# Changing a nanobody against a methyltransferase DNA-binding domain protein

The target was a methylated-DNA-[protein]-cysteine S-methyltransferase DNA binding domain-containing protein from Eubacteriales.

Target sequence: MEKEYSQLTIDILSAIRRVPSGKVASYGAVAAAAGHPRGARMVVRVLHSLSKKEGLPWYRIVNVKGEIVLSGSGEMEQILLLKKEGVRFVSENRVEKSYFYDFK

Starting nanobody, numbered sequentially along its chain: QVQLQESGGGLVQAGGSLRLSCAASGIDISDYAAAWYRQTPGKQRERIAIILRSGTTLYVDSVKGRFTISRDDAKNTMYLQMNSLIPEDTAVYYCNLSTDFFGYSEEFWGRGTQVTVSS

The two are predicted to dock like this:
């Protein structure tokens, strides 16, 4: 057994991976899609801890307003990666609402 | 425990070149954005070049085309190649590693190395 993740973690990983290229999702929407609607903070922890190890599309996750919450180099990188996927911004750090993915 | 050590600074004639190195220990540079800053007396430290984790590089206009930032993750070292130097490039140069990633941020600085460009 090379990896032992909790079921909560597995569900969150799966939900994050469902967000397709050119779309974004909020932390709360990911948590809800994972079956844990109050688990937005666990989504943040999974993104922090597992993004590199699991190759997650971490940059597709934004807040409910479409804002990037990272700063500095993290903000720069997330903006560049989203723009590379064709995502448009209404301000320097806020994605147009039409880019939100509907998990349903 | 984390240490960044710059080397390669010194005195150079205008039109010359220098290569700065920044060796990291206690940290894996591949997890960070790497940058070079410079500072002249009485002024704020200015970021002049950055290389993001993706490999994308960004430069201020005053050094574009003359300076090249790079890194070698296997040697845990980043570099600044400085060509066509002018007296206005005289400054203390600092290497920097930074991250801000989902509620977690870290920033580390080197001690600085003096570059002096004589006319």
């Amino acid at each position: 057994m090379e990896k032992e993740y909790s079921q909560l973690t597995i569900d969150i990983l799966s939900a994050i991976r469902r967000v397709p290229s050119g779309k974004v999702a909020s932390y709360g929407a990911v948590a809800a899609a994972a079956g844990h609607p109050r688990g937005a903070r666990m989504v943040v922890r999974v993104l922090h801890s597992l993004s590199k190890k699991e190759g997650l599309p971490w940059y597709r996750i934004v807040n409910v307003k479409g804002e990037i919450v990272l700063s500095g180099s993290g903000e720069m990188e997330q903006i560049l990666l989203l723009k590379k996927e064709g995502v448009r911004f209404v301000s320097e750090n806020r994605v147009e609402k039409s880019y939100f993915y509907d998990f349903k | 425990q984390v240490q960044l050590q710059e080397s390669g600074g010194g005195l150079v004639q205008a039109g010359g070149s220098l290569r700065l190195s920044c060796a990291a220990s206690g940290i894996d540079i591949s997890d960070y954005a790497a940058a070079w800053y410079r500072q002249t007396p009485g002024k704020q430290r200015e970021r002049i070049a950055i290389i993001l984790r993706s490999g994308t590089t960004l430069y201020v206009d005053s050094v574009k085309g003359r300076f090249t930032i790079s890194r070698d993750d296997a040697k845990n070292t980043m570099y600044l190649q400085m060509n066509s130097l002018i007296p206005e490039d005289t400054a203390v140069y600092y290497c920097n590693l930074s991250t801000d990633f989902f509620g977690y941020s870290e920033e580390f600085w080197g001690r600085g190395t003096q570059v002096t460009v004589s006319s």

Every complex here was modeled, and every binding outcome is a prediction rather than a measurement.

## Trial 1: Leu52→Phe

We begin in the binder's CDR2, where Leu52 rested against the target's Met76 and Glu77. With phenylalanine there, the design scored above the start and became the parent for the next trial.

The ring kept those neighbors and also reached the target's Ser73 and Leu80, probably covering this partly nonpolar helix face more fully. Nearby, the binder's Ser54 and Thr56 gained hydrogen bonds to the target's Glu77 and Lys84, respectively.

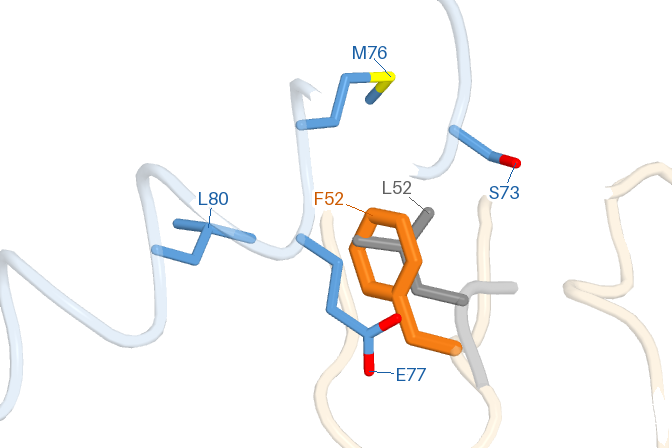
Leu52→Phe, with the old side chain in gray, the new one in orange, and the target's Ser73, Met76, Glu77 and Leu80 in blue. Here and below, any dashes link polar atoms that lie close in one sampled model; some don't hold up in repeat predictions, and the text doesn't count them.

## Trial 2: Phe102→Ala and Tyr104→Asn

Now to CDR3. The binder's Phe102 sat among the target's Tyr27, Leu47, His48, Trp58 and Leu70, while Tyr104 leaned on His48.

The predicted effect was strongly negative, and the parent stayed. The variant could not be placed reliably on the target. Removing both rings presumably cost too much buried surface, though their shares cannot be separated.

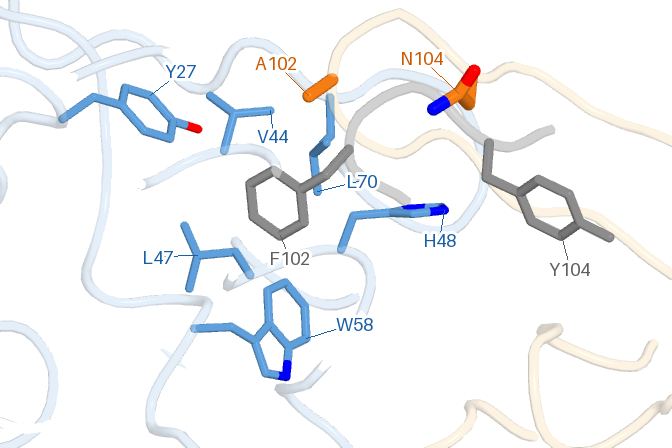
Phe102→Ala and Tyr104→Asn with the target's Tyr27, Val44, Leu47, His48, Trp58 and Leu70.

## Trial 3: Ser30→Arg and Asp100→Ile

The binder's Ser30, in CDR1, only grazed the target's Lys52, while Asp100, in CDR3, hydrogen-bonded to the target's Ser71.

This pair came out far behind in the prediction and was dropped, with no dependable binding pose. Isoleucine's side chain cannot hydrogen-bond to a serine, and arginine brings positive charge toward a lysine. Either could have mattered.

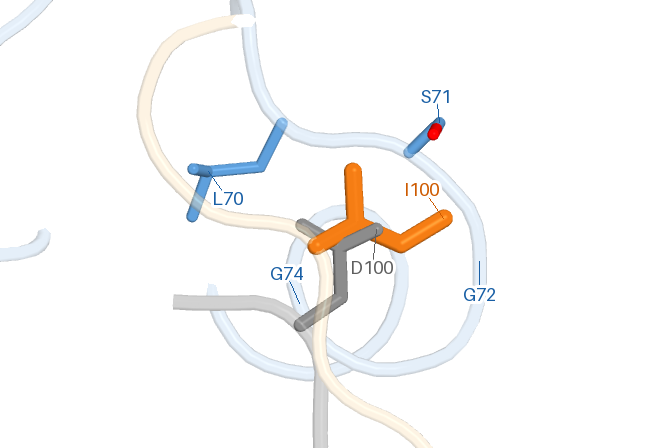
Asp100→Ile with the target's Leu70, Ser71, Gly72 and Gly74.

## Trial 4: Phe101→Glu and Phe102→Ile

These changes replaced neighboring rings in the binder's CDR3. Phe101 lay against the target's His48, Ser51 and Trp58, and Phe102 against Tyr27, Leu47, His48, Trp58 and Leu70.

The calculation heavily disfavored the variant, so the parent remained. Its position on the target was uncertain. A charge and a small branched side chain were probably poor substitutes on this largely hydrophobic surface.

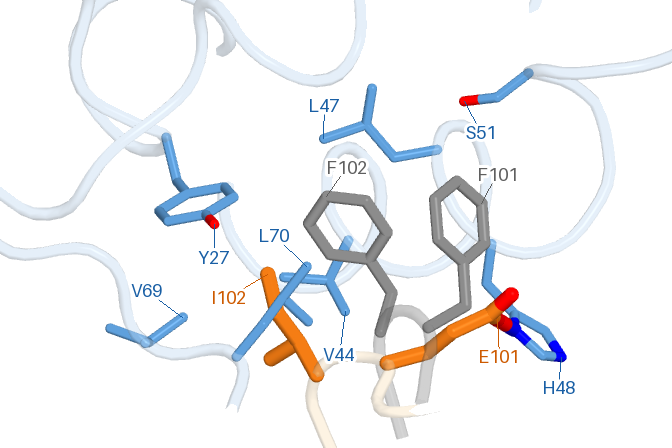
Phe101→Glu and Phe102→Ile with the target's Tyr27, Val44, Leu47, His48, Ser51, Val69 and Leu70.

## Trial 5: Thr99→Lys, Phe102→Tyr and Tyr104→Ile

All three changes lay in the binder's CDR3. Thr99 skimmed the target's Ser73, Phe102 occupied the patch around Tyr27, Leu47 and Leu70, and Tyr104 touched His48.

Together they were computed to be favorable, and all three were carried forward. Tyr102 hydrogen-bonded to the target's Tyr27 and reached Val44, though it left Trp58. Ile104 still met His48, and Lys99 stayed marginal. The binder's Asp100 shifted its hydrogen bonding from the target's Ser71 to Ser73, while Thr56 lost its bond to Lys84. The new hydroxyl is a plausible contributor, but it was not tested alone.

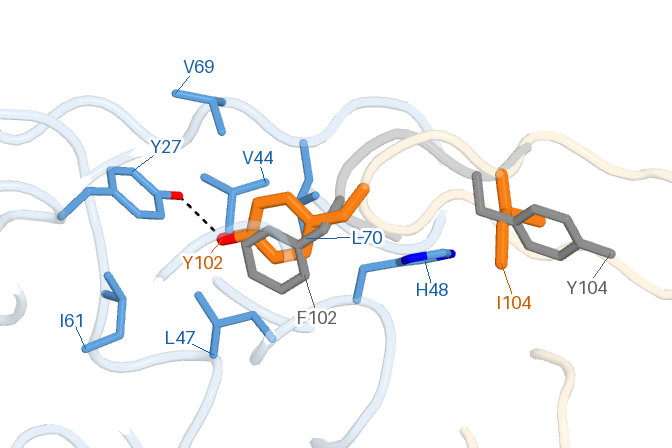
Phe102→Tyr and Tyr104→Ile with the target's Tyr27, Val44, Leu47, His48, Ile61, Val69 and Leu70.

## Trial 6: Asp100→Asn and Ser105→Asn

The binder's Asp100 now lay along the target's Ser71 and Gly72, hydrogen-bonding to the side chain and backbone of Ser73. Further along CDR3, Ser105 had no lasting contact.

The variant came out ahead in the prediction and became the parent. Asn100 kept the same contacts without the charge, and Asn105 just brushed the target's Ser71. The binder's Thr56 regained its bond to Lys84, but Ser30 and Ser54 each lost one. These contacts do not clearly explain the gain.

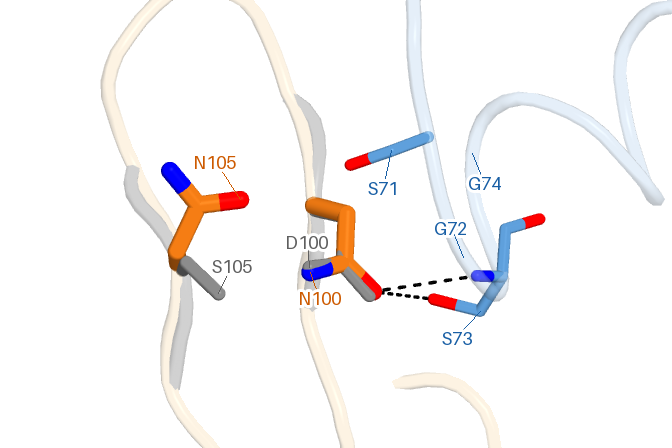
Asp100→Asn and Ser105→Asn with the target's Ser71, Gly72, Ser73 and Gly74.

## Trial 7: Phe101→Leu

Here was a single change, from one hydrophobic side chain to another. The binder's Phe101 had been nestled against the target's Ser51, Trp58 and Leu70.

Leucine scored far below the parent and was discarded. It made only glancing contact with the target's His48 and Leu70. The binder also lost the Arg53 salt bridge to Glu77 and the Tyr102 hydrogen bond to Tyr27. Hydrophobicity alone was apparently insufficient: the broad, flat ring may have helped seat the whole binder.

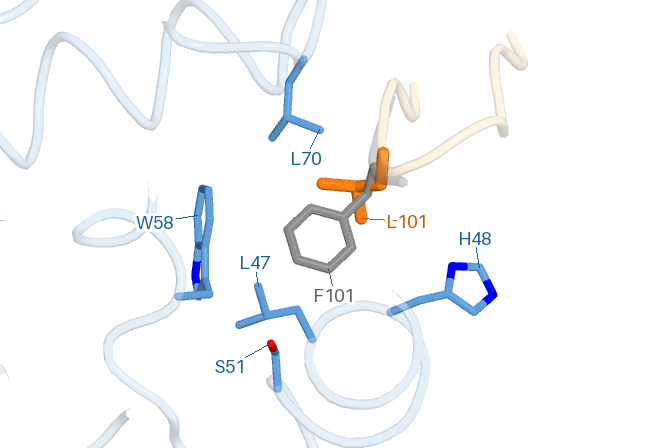
Phe101→Leu with the target's Leu47, His48, Ser51, Trp58 and Leu70.

## Trial 8: Ser54→Ile, Asn100→Arg and Tyr102→Phe

The binder's Ser54, in CDR2, lightly touched the target's Glu77 and Leu81. Asn100 hydrogen-bonded to the target's Ser73, and Tyr102 to its Tyr27.

The combination was computed to be very unfavorable, and the parent stood. Ile54 found the target's Leu80 and Leu81, but Arg100 lost the Ser73 bonds and Phe102 the Tyr27 bond. CDR2 also gave up contacts with the target's Met76, Ser73 and Lys84. The added nonpolar contact seemingly could not offset these losses.

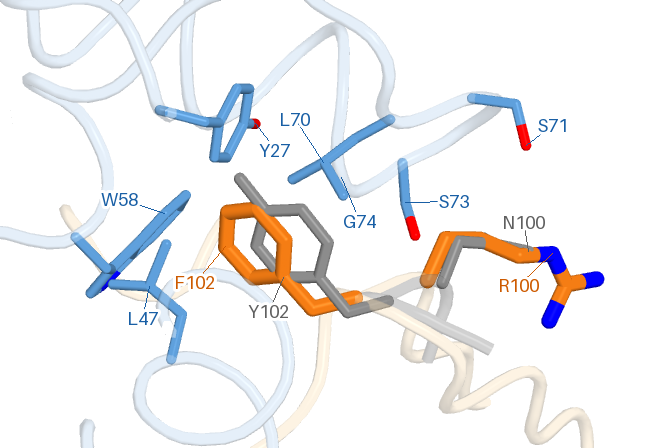
Asn100→Arg and Tyr102→Phe with the target's Tyr27, Leu47, Trp58, Leu70, Ser71, Ser73 and Gly74.

## Trial 9: Phe52→Tyr and Phe101→Lys

The binder's Phe52 covered the target's Ser73, Met76, Glu77 and Leu80, while Phe101 met Ser51, Trp58 and Leu70.

In the prediction the pair fell far behind, and neither was kept. No trustworthy pose emerged. Since leucine had already fared badly at 101, a charged lysine there is the natural suspect, which leaves tyrosine at 52 unresolved.

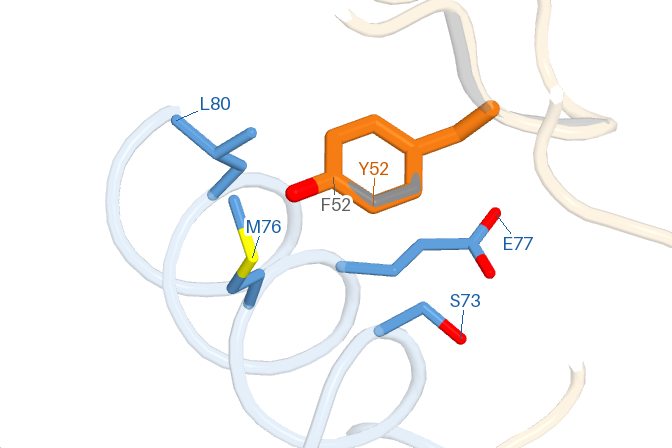
Phe52→Tyr, laid onto the parent's pose, with the target's Ser73, Met76, Glu77 and Leu80.

## Trial 10: Ile104→Val

This change trimmed one carbon from the binder's Ile104, which rested on the target's His48.

The predicted effect was neutral, so isoleucine stayed. Valine hardly reached His48, while the binder's Ser54 gained hydrogen bonding to the target's Glu77. Either the two offset each other, or close contact at 104 mattered little.

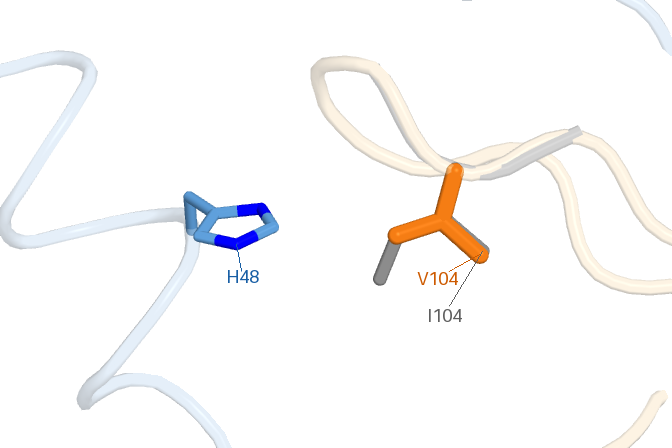
Ile104→Val with the target's His48.

## Trial 11: Phe52→Arg and Tyr102→Phe

The binder's Phe52 lay across the target's Met76, Glu77 and Leu80. Tyr102 sat beside the target's Leu47 and Leu70, hydrogen-bonded to Tyr27.

The variant scored well below the parent, had no reliable pose and was set aside. Phenylalanine at 102 had supported a modeled complex earlier, so suspicion falls more on arginine in the partly nonpolar site at 52. The lost hydroxyl may also have contributed.

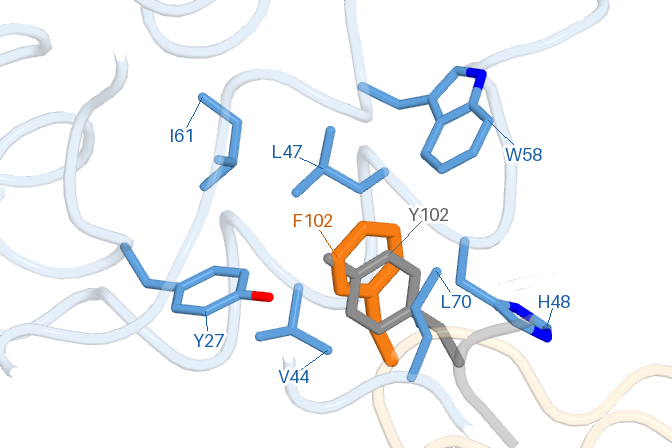
Tyr102→Phe with the target's Tyr27, Val44, Leu47, His48, Trp58, Ile61 and Leu70.

## Trial 12: Arg53→Trp and Thr56→Ala

Back in the binder's CDR2, Arg53 formed a salt bridge with the target's Glu77. Thr56 touched the target's Leu80 and hydrogen-bonded to Lys84.

The calculation favored this pair, and it became the parent. Trp53 lay against the target's Lys52 and Trp58 while hydrogen-bonding to Glu77. Ala56 kept only the Leu80 contact. The binder's Ser30 and Ser54 recovered hydrogen bonds to the target's Lys52 and Glu77, respectively. Tryptophan offers both a broad surface and a hydrogen-bond donor, which may have outweighed the salt bridge, although alanine's part is unknown.

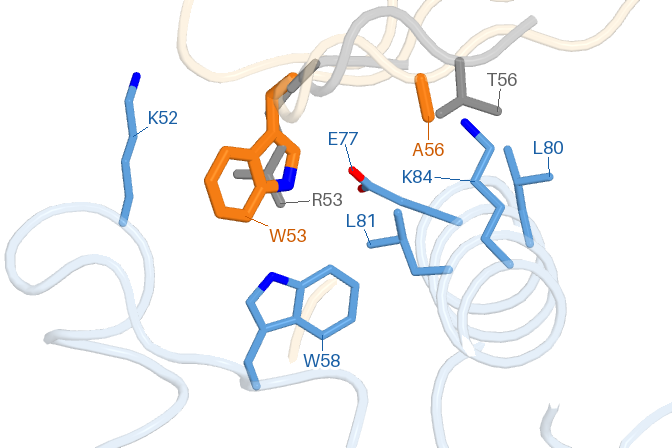
Arg53→Trp and Thr56→Ala with the target's Lys52, Trp58, Glu77, Leu80, Leu81 and Lys84.

## Trial 13: Asp31→Glu and Phe101→Asn

In CDR1, the binder's Asp31 made a salt bridge with the target's Lys52. Phe101 touched the target's His48, Ser51, Trp58 and Leu70.

The predicted effect was sharply negative, and both changes were dropped. Glu31 kept the charge but scarcely met Lys52, and Asn101 only skimmed His48 and Leu70. The resemblance to Leu101 suggests that losing the ring was the larger problem.

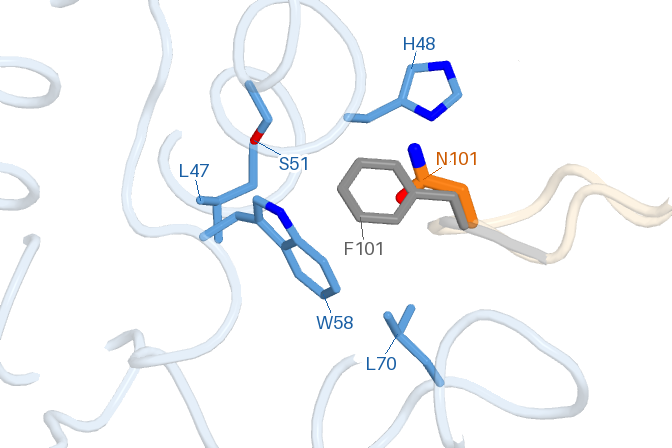
Phe101→Asn with the target's Leu47, His48, Ser51, Trp58 and Leu70.

## Trial 14: Ser30→Arg and Phe101→Met

The binder's Ser30 hydrogen-bonded to the target's Lys52 through both side chain and backbone. Phe101 occupied its site by the target's His48, Ser51, Trp58 and Leu70.

This design was strongly disfavored by the calculation, leaving the parent in place. Arg30 lost the hydrogen bonds, and Met101 retained only Trp58. A flexible chain probably could not replace the ring, and charge repulsion at 30 may have added to the cost.

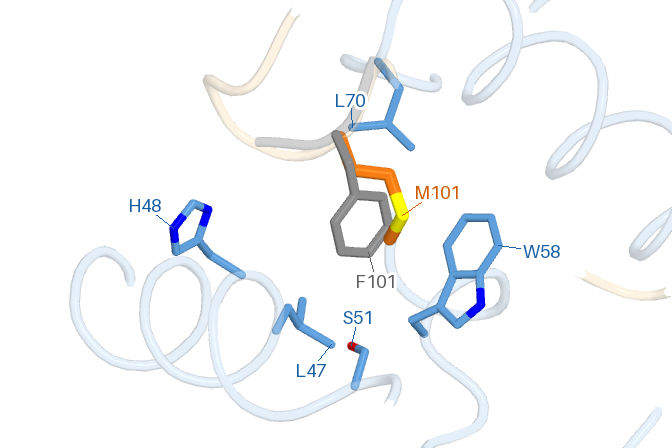
Phe101→Met with the target's Leu47, His48, Ser51, Trp58 and Leu70.

## Trial 15: Leu58→Phe, Phe101→Tyr and Tyr102→Leu

The binder's Leu58, in CDR2, touched the target's Leu80. Phe101 lay by the target's Ser51 and Trp58, and Tyr102 hydrogen-bonded to its Tyr27 and His48.

The trio came out far behind in the prediction and was not kept. Tyr101 stayed well engaged, even hydrogen-bonding to the target's Ser51 and the Leu47 backbone. But Leu102 lost its hydrogen bonds and all contact with Tyr27. The binder's Phe58 left Leu80 and merely grazed the target's Met76, which Ile50 no longer touched. Those losses may explain the result, so tyrosine at 101 remains an open question.

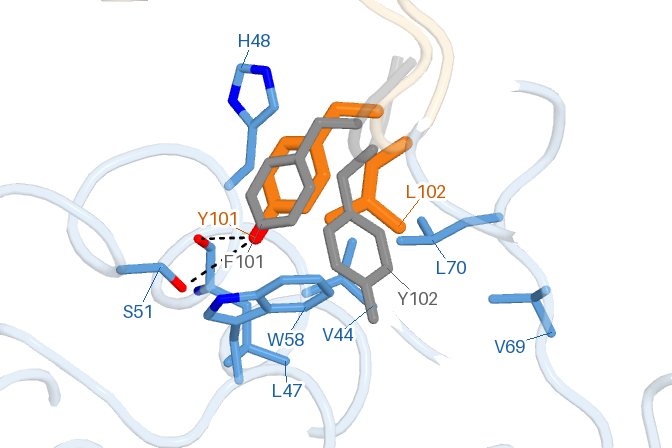
Phe101→Tyr and Tyr102→Leu with the target's Val44, Leu47, His48, Ser51, Trp58, Val69 and Leu70.

## Trial 16: Asp31→Phe

This change put a nonpolar ring in place of the binder's Asp31, a salt-bridge partner of the target's Lys52.

The variant scored level with the parent, which was retained. Phe31 lay against Lys52, and the binder's Ser30 lost a hydrogen bond to it. Contact with lysine's hydrocarbon stem may have compensated, or the salt bridge may have been worth little.

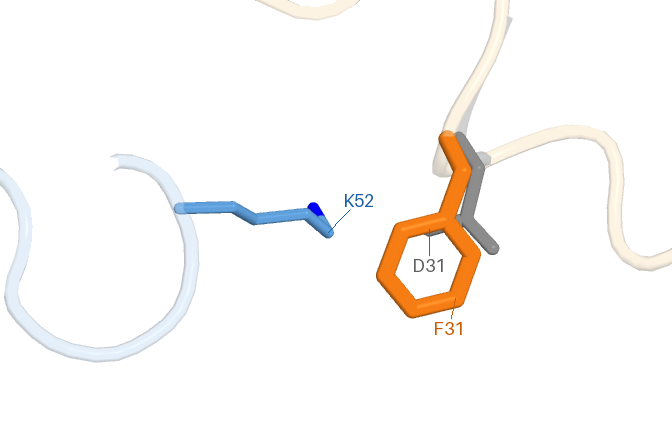
Asp31→Phe with the target's Lys52.

## Trial 17: Ser30→Asp

Next door, the binder's Ser30 hydrogen-bonded to the same target lysine.

Aspartate was computed to make no real difference, and serine stayed. Asp30 replaced the hydrogen bonds with a salt bridge to Lys52, apparently an even exchange.

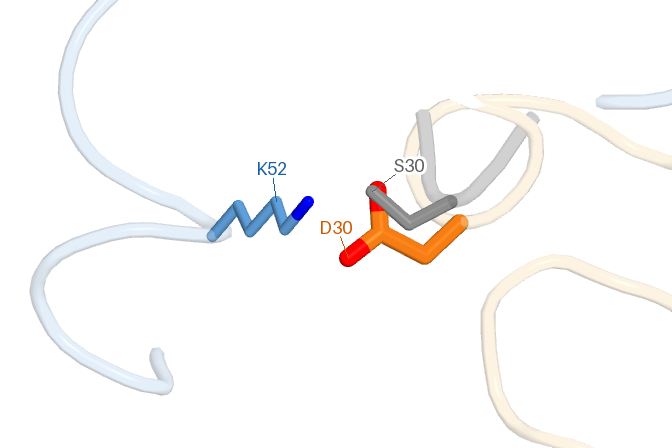
Ser30→Asp with the target's Lys52.

## The final design

The best design was the one from trial 12. It carried Leu52→Phe, Arg53→Trp, Thr56→Ala, Thr99→Lys, Asp100→Asn, Phe102→Tyr, Tyr104→Ile and Ser105→Asn. It came out far ahead of the start in the prediction, with a confidently modeled interface.

Final sequence: QVQLQESGGGLVQAGGSLRLSCAASGIDISDYAAAWYRQTPGKQRERIAIIFWSGATLYVDSVKGRFTISRDDAKNTMYLQMNSLIPEDTAVYYCNLSKNFYGINEEFWGRGTQVTVSS

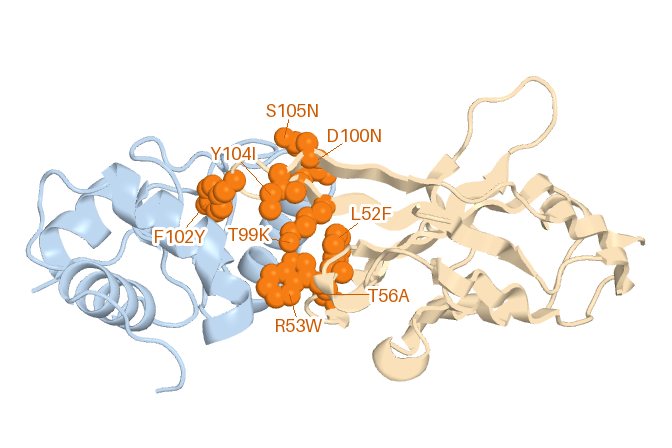
The final complex, with the target in pale blue, the binder in pale orange and the side chains that differ from the start as orange spheres.

## What this target wants from a binder

The predictions favor neighboring aromatic rings in CDR3: phenylalanine at 101 against the target's His48, Ser51, Trp58 and Leu70, and tyrosine at 102, reaching the target's Tyr27. Beside them, they favor a compact polar residue at 100, such as asparagine, that hydrogen-bonds to the target's Ser73.

In CDR2, they favor phenylalanine at 52 over the target's Met76 and Leu80. Tryptophan at 53, accompanied by alanine at 56, was also favored, with Trp53 and Ser54 both hydrogen-bonding to the target's Glu77. Binder positions 30, 31 and 104 allowed some variation without a predicted gain.

Above all, the predictions argue against non-aromatic residues at 101, where leucine alone caused a large loss. They also caution against non-aromatic residues at 102, arginine at 30, 52 or 100, and isoleucine at 100, although those appeared only alongside other changes.